The target is an NlpC/P60 domain-containing protein, and the binder is a nanobody; each is numbered sequentially along the chain shown.

Target sequence: MLAAVAKTDAADAKPAAVQADDQAASPADTITDLRKALIALAMNLRDVRYVRGGHSPTTGFDCSGFVRYVFAHAIGVQLPTNSASQFLAGLKVKRADMKPGDLVFFHTSGRRQRITHVGIYISNGRFIHAPTYGKTVQISSLDEAYWAKRFVGAKRPEGMLALAGHNG

Starting nanobody: QVQLQESGGGLVQSGGSLRLSCAASRNISSFAAMGWYRQAPGNQRELVASILSSGITDYVDSVKGRFTISRDIAENTVYLQMNSLNPEDTAVYYCKGMIERGGDYNDYWGKGTQVTVSS

Predicted complex (target, then binder):
């Protein structure tokens, strides 16, 4: 092992501890940082293949597995294992009030308006998701006819708000 | 123009260690995320490890506890320390940087460095 690599590994633990004590983030700054972390990880996972029941970048993702992975790994928040449960677990958000990291939900099959699909909202009507077999994690738009017709609503996971010091 | 240059690959015996470096042509704290990917022959390129601009790191399960991603902002370099290597780790390793501008995300890739783990 080169000395520079070993020093780099050891230095990460030491400086991080000191820096954490000097700066207390406000709840607004904290939630902004959480949203940035979610989007950065989600975007970094583009092109990972869709796999039904998939929940990791190695095996591939389905829609809810992708969302669950991003929240757990970017901010330490555990979400339910399927899109319908993820929909029930969050706080309702009006379309005009959506922010990066909010979840967007769709019905993609049947007439019963069952939640069958989920993605992570980015900005300007765009969201990132694992869409379906044969495709990869990618960006789509709420303004596209297919998704606009199937959009059910947006939810803000309570675990994210709890980390930022919000009660809701 | 964003450029990324990997180094540190090579041949190593099973159980051994290697350290990969990725030198960037710009301040690495300006990337929303940086990461290491690998591609073995006949396989798709897969994520190995990532580091967000915040410093938060993430690893795929197959490398947790064995690989460590880190960065040196002053040297504009991201590292991948690979310990306890096994033949399944044999691949071309690529560095990636991701930059956010105006809500758009652009990826920049290095050319890759070969890692070969002999049994």
């Amino acid at each position: 092992m080169l000395a520079a690599v070993a020093k780099t590994d050891a230095a990460d633990a030491k400086p991080a501890a000191v820096q954490a004590d000097d700066q207390a983030a406000s709840p607004a700054d904290t939630i902004t940082d959480l949203r940035k972390a979610l989007i950065a990880l989600a975007m970094n996972l583009r092109d990972v293949r869709y796999v039904r029941g998939g929940h990791s970048p190695t095996t591939g993702f389905d829609c809810s597995g992708f969302v669950r992975y991003v929240f757990a790994h970017a901010i330490g928040v555990q979400l339910p294992t399927n899109s319908a449960s993820q929909f029930l677990a969050g706080l309702k958000v009006k379309r005009a009030d959506m922010k990066p990291g909010d979840l967007v939900f769709f019905h993609t099959s049947g007439r019963r308006q069952r939640i069958t699909h989920v993605g992570i909202y980015i900005s300007n009507g765009r969201f990132i998701h694992a869409p379906t077999y044969g495709k990869t994690v990618q960006i789509s738009s709420l303004d596209e006819a297919y998704w606009a017709k199937r959009f059910v609503g947006a939810k803000r996971p309570e675990g994210m708000l709890a980390l930022a010091g919000h009660n809701g | 123009q964003v450029q990324l240059q990997e180094s540190g690959g090579g041949l190593v015996q099973s159980g051994g260690s290697l350290r990969l470096s990725c030198a960037a042509s710009r301040n690495i704290s300006s990337f929303a995320a940086m990461g290491w990917y690998r591609q073995a022959p006949g396989n798709q390129r897969e994520l190995v490890a990532s580091i967000l601009s915040s410093g938060i790191t993430d690893y795929v399960d197959s490398v947790k506890g064995r690989f460590t991603i880190s960065r040196d902002i002053a040297e504009n370099t991201v590292y991948l320390q690979m310990n306890s290597l096994n033949p399944e780790d044999t691949a071309v390793y690529y560095c990636k940087g991701m930059i956010e501008r105006g809500g758009d995300y652009n990826d920049y890739w290095g050319k890759g460095t070969q890692v070969t783990v002999s049994s």

Every complex here, and every verdict on binding, was computed from structure predictions rather than measured in a laboratory.

What happens if phenylalanine goes in place of Tyr59 in CDR2 and serine in place of Gly103 in CDR3? The pair is expected to be a weaker binder than the starting design, which stays the running best. The binder's Tyr59 makes only a light contact with the target's Tyr69, and Phe59 loses it. Gly103 forms a backbone hydrogen bond to the target's Arg126; Ser103 keeps that, adds one to Ser123 and gains another hydrogen bond to Asn124. The whole pose shifts, and these contacts alone don't explain why more hydrogen bonds come with a poorer prediction.

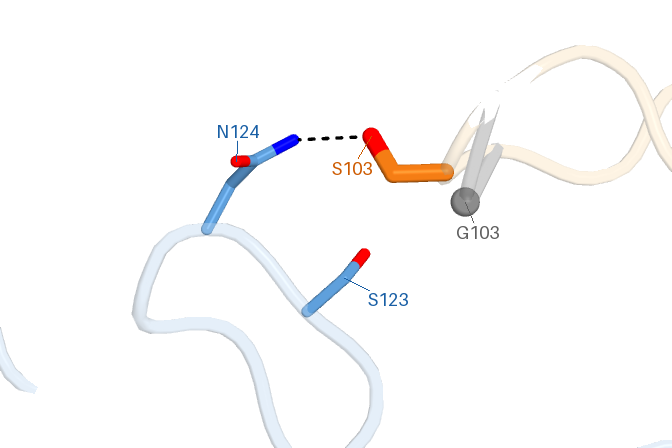
Serine in place of Gly103, near the target's Ser123 and Asn124 (old side chain gray, new one orange, target residues blue). Each close-up shows one of several predicted models, with close polar atoms joined by dashes; the text follows the consensus of the predictions, so the two can differ.

Next, still on the starting design, how does valine do in place of Leu52 in CDR2? Computed binding goes down sharply, so leucine stays. Leu52 sits against Ala37 and Ala40 on a target helix. With Val52 the prediction no longer settles on a trustworthy complex, so there are no new contacts to read. Valine is just as greasy but smaller, and perhaps it fills this spot too poorly.

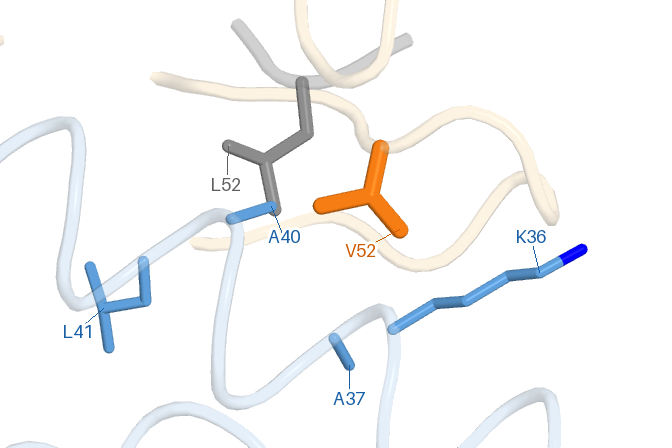
Valine in place of Leu52, near the target's Lys36, Ala37, Ala40 and Leu41.

Suppose Ser103 returns, this time with leucine in place of Ile56 in CDR2. What then? This pair is also predicted to weaken binding, and the starting design remains the running best. Ile56 only grazes the target's His73 and Ala74, whereas Leu56 rests firmly on Ala74. Ser103 makes the same added hydrogen bonds as before, and again the pose moves. Serine is common to both weaker pairs, which makes it a suspect, but neither round tests it alone.

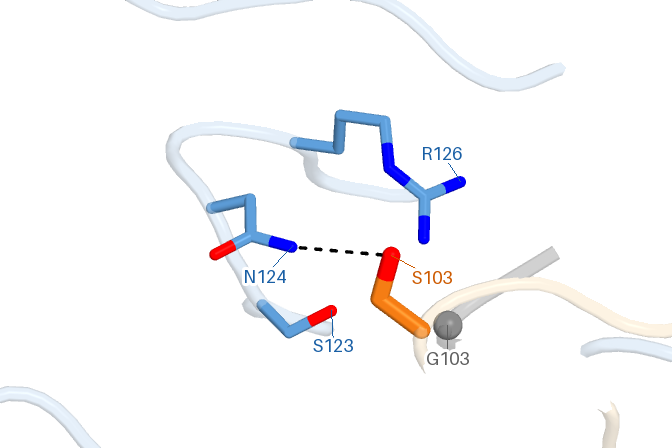
Serine in place of Gly103, near the target's Ser123, Asn124 and Arg126.

Does the hydroxyl of Tyr105 matter? Consider phenylalanine in its place in CDR3, together with threonine in place of Ile56. Computed binding hardly changes, and the pair is not kept. Phe105 still lies against the target's Ile39 and Met43, as Tyr105 does, and Thr56 keeps the light touch on His73 and Ala74, although the pose shifts. The likely reading is that the aromatic ring does most of the work at position 105.

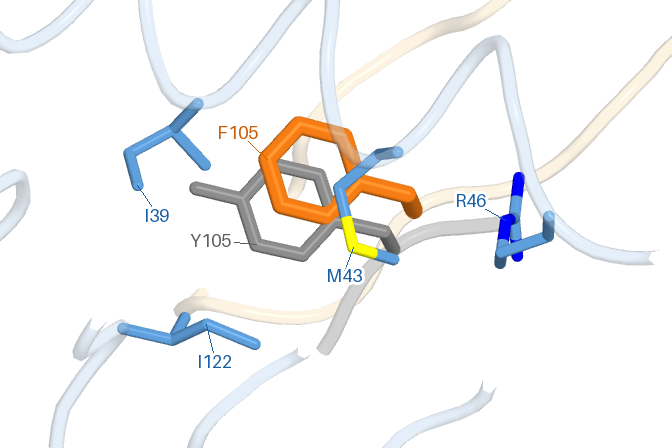
Phenylalanine in place of Tyr105, near the target's Ile39, Met43, Arg46 and Ile122.

What if both Ile56 and Gly103 become proline? The double substitution is expected to be a weaker binder, so the starting design carries on. Yet the contacts look almost untouched: Pro56 still brushes His73 and Ala74, Pro103 still makes a backbone hydrogen bond to Arg126, and Leu52 even gains packing on the target's Ala74. Nothing in that list accounts for the drop.

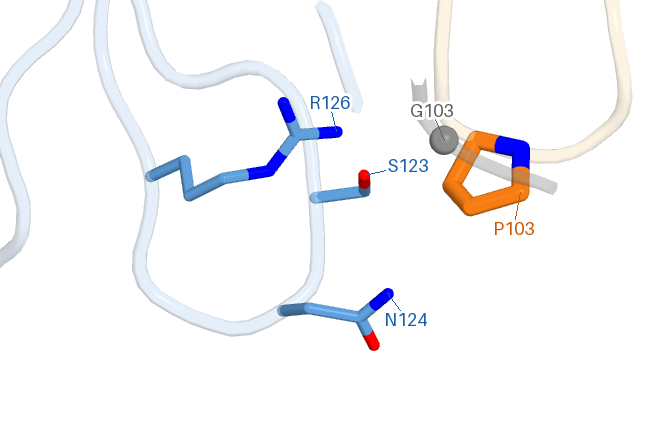
Proline in place of Gly103, near the target's Ser123, Asn124 and Arg126.

And a very large residue at the same place: tryptophan for Gly103, with alanine for Ser50 in CDR2? Binding is predicted to stay about level, and neither substitution is carried forward. The backbone hydrogen bond to Arg126 disappears, but Trp103 spreads over the target's Arg35, Lys36, Ile39, Pro100 and Ser123. In the shifted pose, the binder's Glu100 also forms a salt bridge with Lys36, while Met98 reaches Asn44 and Tyr105 reaches Ala40. Ala50 keeps only a slight contact with Asn44. Perhaps the broad new packing roughly pays for the lost hydrogen bond.

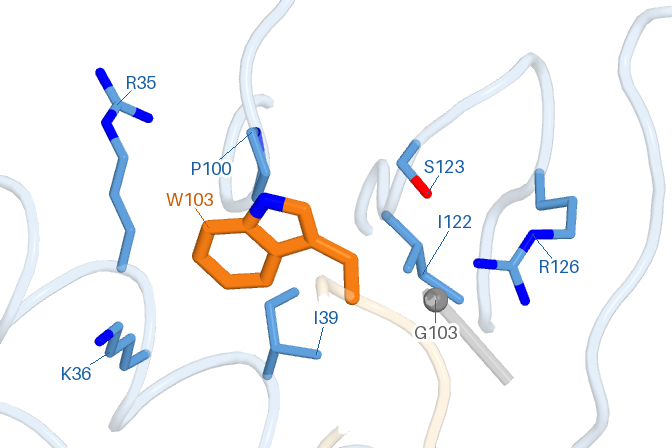
Tryptophan in place of Gly103, near the target's Arg35, Lys36, Ile39, Pro100, Ile122, Ser123 and Arg126.

Can position 52 carry a charge? Try lysine in place of Leu52, with tyrosine in place of Asp107 in CDR3. Computed binding falls a long way, and the starting design is retained. Leu52 had greasy neighbors in Ala37 and Ala40, and Asp107 had a salt bridge with Arg46 in a target loop. Lysine suits the first site poorly and uncharged tyrosine cannot keep the second interaction. Either could be to blame, and no reliable pose emerges to separate them.

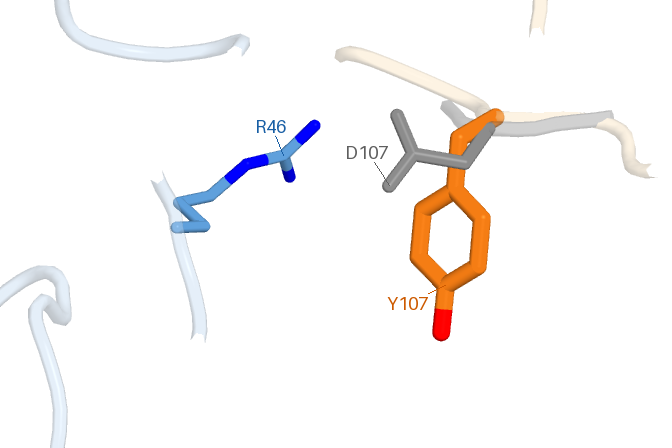
Tyrosine in place of Asp107, near the target's Arg46.

How much side chain does position 105 need? Here valine replaces Tyr105 while proline replaces Gly103. The pair is expected to be a much weaker binder and is dropped. The model offers no dependable complex. Pro103 came with a milder drop in its earlier pairing, so suspicion leans towards Val105, which is smaller than tyrosine and has no ring to lay against Ile39 and Met43. That remains an inference, since the two arrive together.

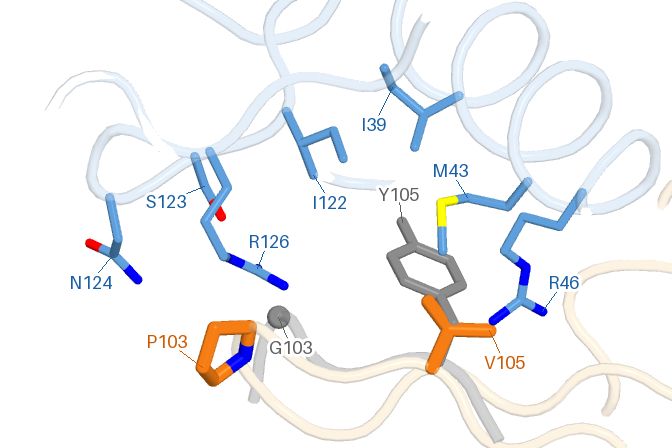
Valine in place of Tyr105 and proline in place of Gly103, near the target's Ile39, Met43, Arg46, Ile122, Ser123, Asn124 and Arg126.

Would arginine in place of Leu52 fare differently from lysine, with glutamine in place of Asp107? This pair too is predicted to weaken binding greatly, and the running best is unchanged. Again no credible pose appears. Arg52 brings charge to the alanine-lined site, and Gln107 is polar but has no charge to offer Arg46. The blame cannot be divided between them.

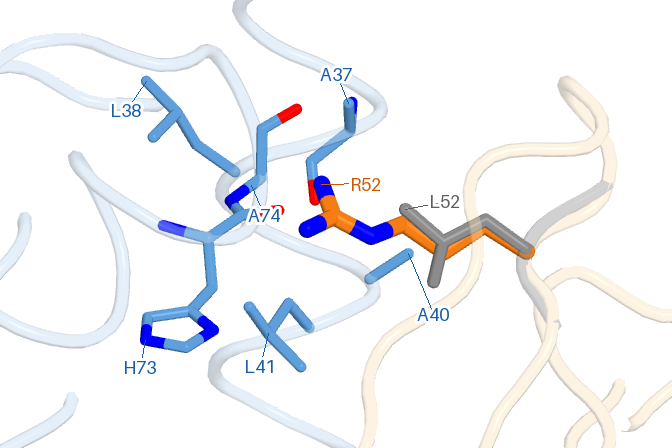
Arginine in place of Leu52, near the target's Ala37, Leu38, Ala40, Leu41, His73 and Ala74.

What about CDR1? Arginine takes the place of Ala33, and phenylalanine again takes the place of Tyr105. Computed binding drops steeply, so both are left behind. Ala33 lies lightly against the target's Ala40 and Asn44, and the prediction with Arg33 finds no convincing complex. Phe105 was tolerated alongside Thr56, so the bulky, charged arginine is the likelier problem, though this round doesn't isolate it.

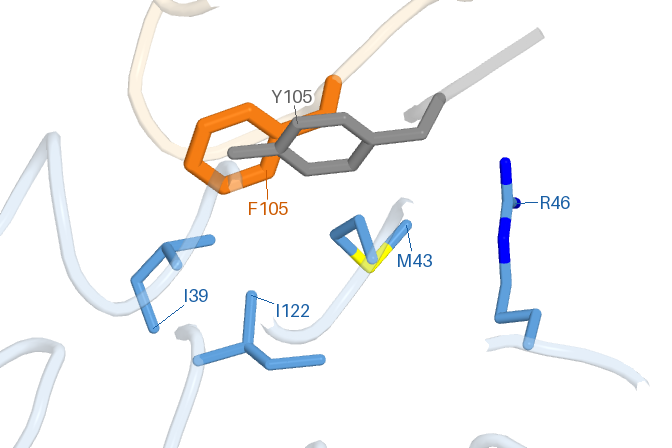
Phenylalanine in place of Tyr105, near the target's Ile39, Met43, Arg46 and Ile122.

Now two small polar residues in CDR2: asparagine in place of Ser54 and threonine in place of Ile56. What do they do? Together they are expected to make a far stronger binder, and both are carried forward in a new running best. Their own contacts are modest: Asn54 gains a light touch on Ala37, and Thr56 touches His73 and Ala74 much as isoleucine did. Nearby, Leu47 now packs on the target's Leu45 and Ser50 hydrogen-bonds to Asn44. Those gains may help, but they seem small for so large a change, and the credit can't be split.

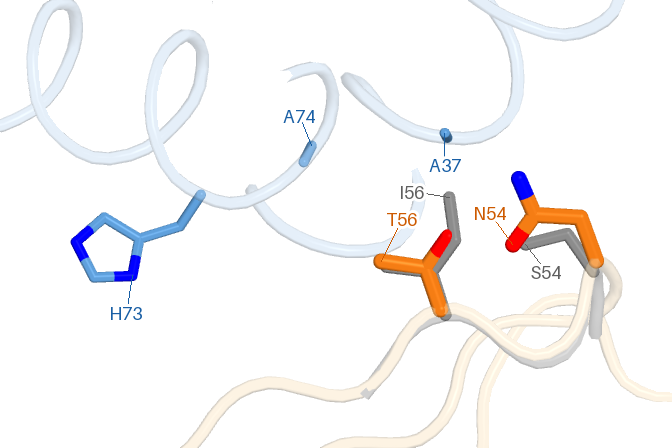
Asparagine in place of Ser54 and threonine in place of Ile56, near the target's Ala37, His73 and Ala74.

On that new background, what does phenylalanine do in place of Met98 in CDR3? It is predicted to strengthen binding, and Phe98 joins the running best. Both side chains pack on the target's Ala40 and Met43. Meanwhile, Lys96 loses its hydrogen bond to Asn44 and Asp104 its salt bridge with Arg126, so the contacts don't explain the gain.

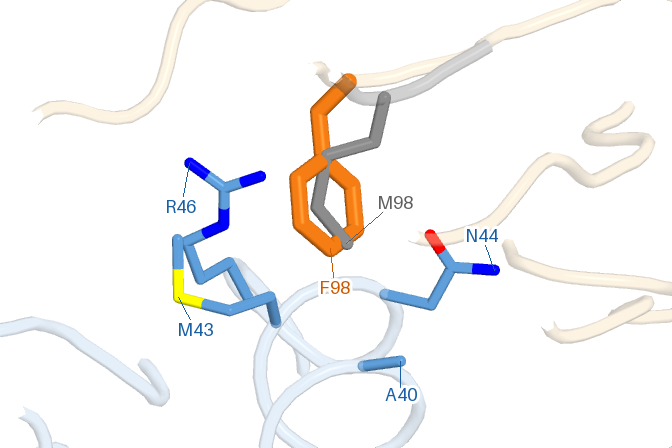
Phenylalanine in place of Met98, near the target's Ala40, Met43, Asn44 and Arg46.

Is Asp58 in CDR2 replaceable, say by proline? Computed binding plunges, and aspartate stays. Asp58 hydrogen-bonds to Tyr69 and His73 on a target helix and packs against both; Pro58 touches only Leu41. Elsewhere, Leu52 and Asn54 pick up contacts with Ala74 and Ala37, while Met34 loses a backbone hydrogen bond to Asn44. The likeliest cost is the polar pairing that proline's side chain cannot supply.

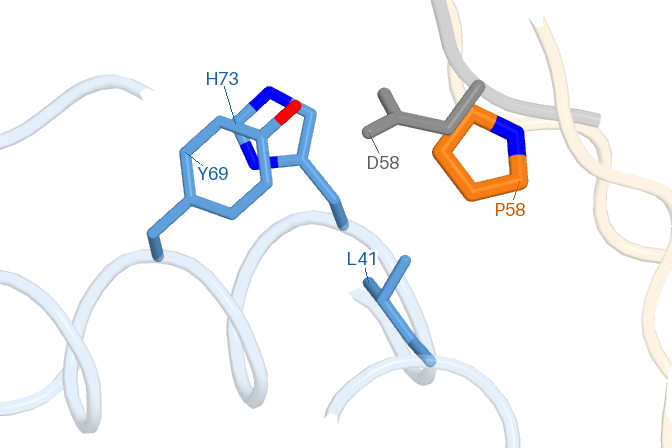
Proline in place of Asp58, near the target's Leu41, Tyr69 and His73.

If valine is smaller than Leu52, what about something larger, phenylalanine? This substitution alone is expected to give a much weaker binder, so Leu52 remains. In the running best, leucine packs on Ala37, Ala40 and Leu41; Phe52 keeps the last two but loses Ala37. Met34's backbone hydrogen bond to Asn44 goes as well, along with Asp58's packing on Tyr69, while Leu47 gains Asn44. Perhaps the ring is simply too big for the space.

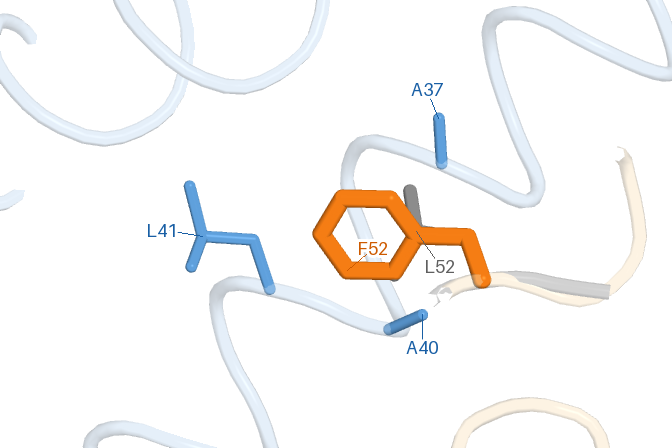
Phenylalanine in place of Leu52, near the target's Ala37, Ala40 and Leu41.

Could a large aromatic residue at position 58 make up for the lost polar groups? With phenylalanine in place of Asp58, binding is again predicted to weaken severely, and the running best stands. Phe58 packs on Leu41, Tyr69 and His73, more surface than aspartate covers, but it makes no hydrogen bonds. The pose also shifts, costing Met34's hydrogen bond to Asn44 and Val60's packing on Pro57. Polarity seems to count for more than size here.

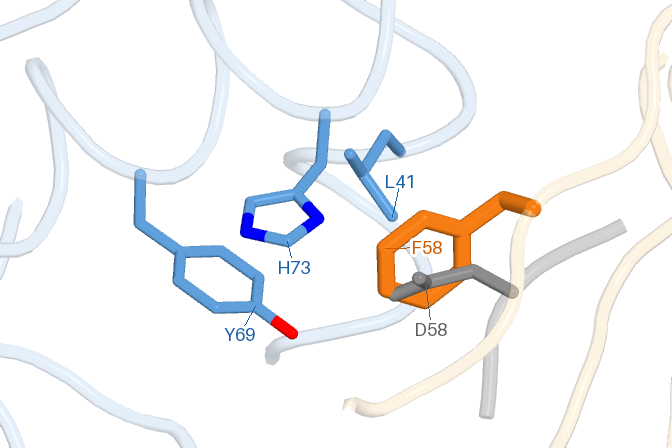
Phenylalanine in place of Asp58, near the target's Leu41, Tyr69 and His73.

What does a negative charge do at position 105, with glutamate in place of Tyr105? Computed binding collapses, and tyrosine is kept. In the running best, Tyr105 packs on Ile39, Met43 and Ile122, all greasy target residues. With Glu105, no trustworthy complex is found. A charged side chain is probably a poor match for such company.

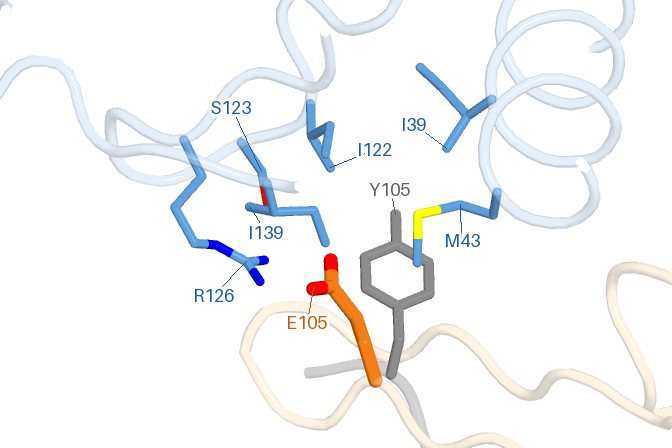
Glutamate in place of Tyr105, near the target's Ile39, Met43, Ile122, Ser123, Arg126 and Ile139.

And if leucine replaces Phe98 while tyrosine replaces Asn106 in CDR3? The pair is predicted to strengthen binding further, and both residues are carried forward. Leu98 packs on Ala40 and Met43, just as phenylalanine did, and Tyr106, like Asn106, has no lasting contact with the target. Around them, Lys96 regains its hydrogen bond to Asn44, Gly103 adds a backbone hydrogen bond to Ser123, and Leu47 packs on Asn44. These may contribute, but the round doesn't show which substitution matters.

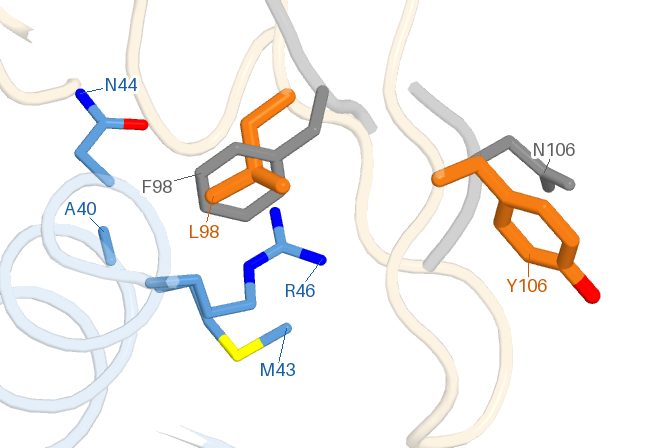
Leucine in place of Phe98 and tyrosine in place of Asn106, near the target's Ala40, Met43, Asn44 and Arg46.

That last design is the overall best, predicted to bind far more strongly than the start. It carries Asn54, Thr56, Leu98 and Tyr106.

Final nanobody: QVQLQESGGGLVQSGGSLRLSCAASRNISSFAAMGWYRQAPGNQRELVASILSNGTTDYVDSVKGRFTISRDIAENTVYLQMNSLNPEDTAVYYCKGLIERGGDYYDYWGKGTQVTVSS

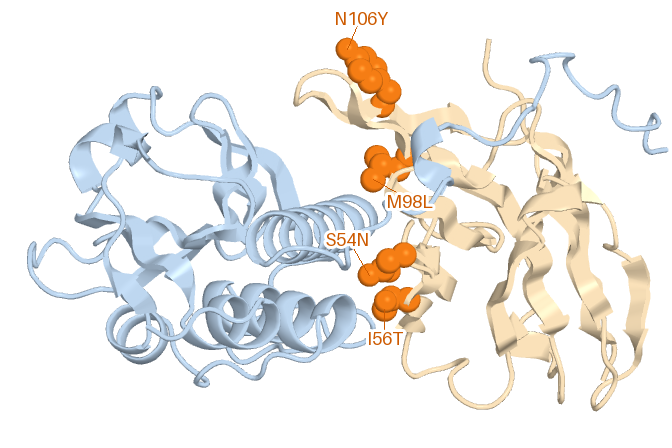
The whole final complex, with the target pale blue, the binder pale orange and the side chains that differ from the start as orange spheres.

So what does this target want from a binder? At position 52, the predictions favor leucine, resting on the helix around Ala37 and Ala40: valine and phenylalanine each fail alone, and lysine and arginine fail in pairs. At position 58 they favor aspartate, hydrogen-bonded to Tyr69 and His73; greasy replacements are costly even when they cover more surface. Position 105 calls for an aromatic ring against Ile39, Met43 and Ile122. Phenylalanine may serve there, but glutamate does not, and valine looks doubtful.

Position 98 is more forgiving: methionine, phenylalanine and leucine all pack on Ala40 and Met43, with leucine in the best design. Asp104 and Asp107 sit well opposite Arg126 and Arg46, though only Asp107 was replaced, and never alone. At position 103, glycine is the safe choice: serine and proline appear only in weaker pairs, and tryptophan only in a neutral one. Asn54 with Thr56 is worth keeping as a pair, even though its contacts don't fully show why. Above all, the predictions advise against putting charge on the greasy helix surface or trading Asp58's hydrogen bonds for bulk.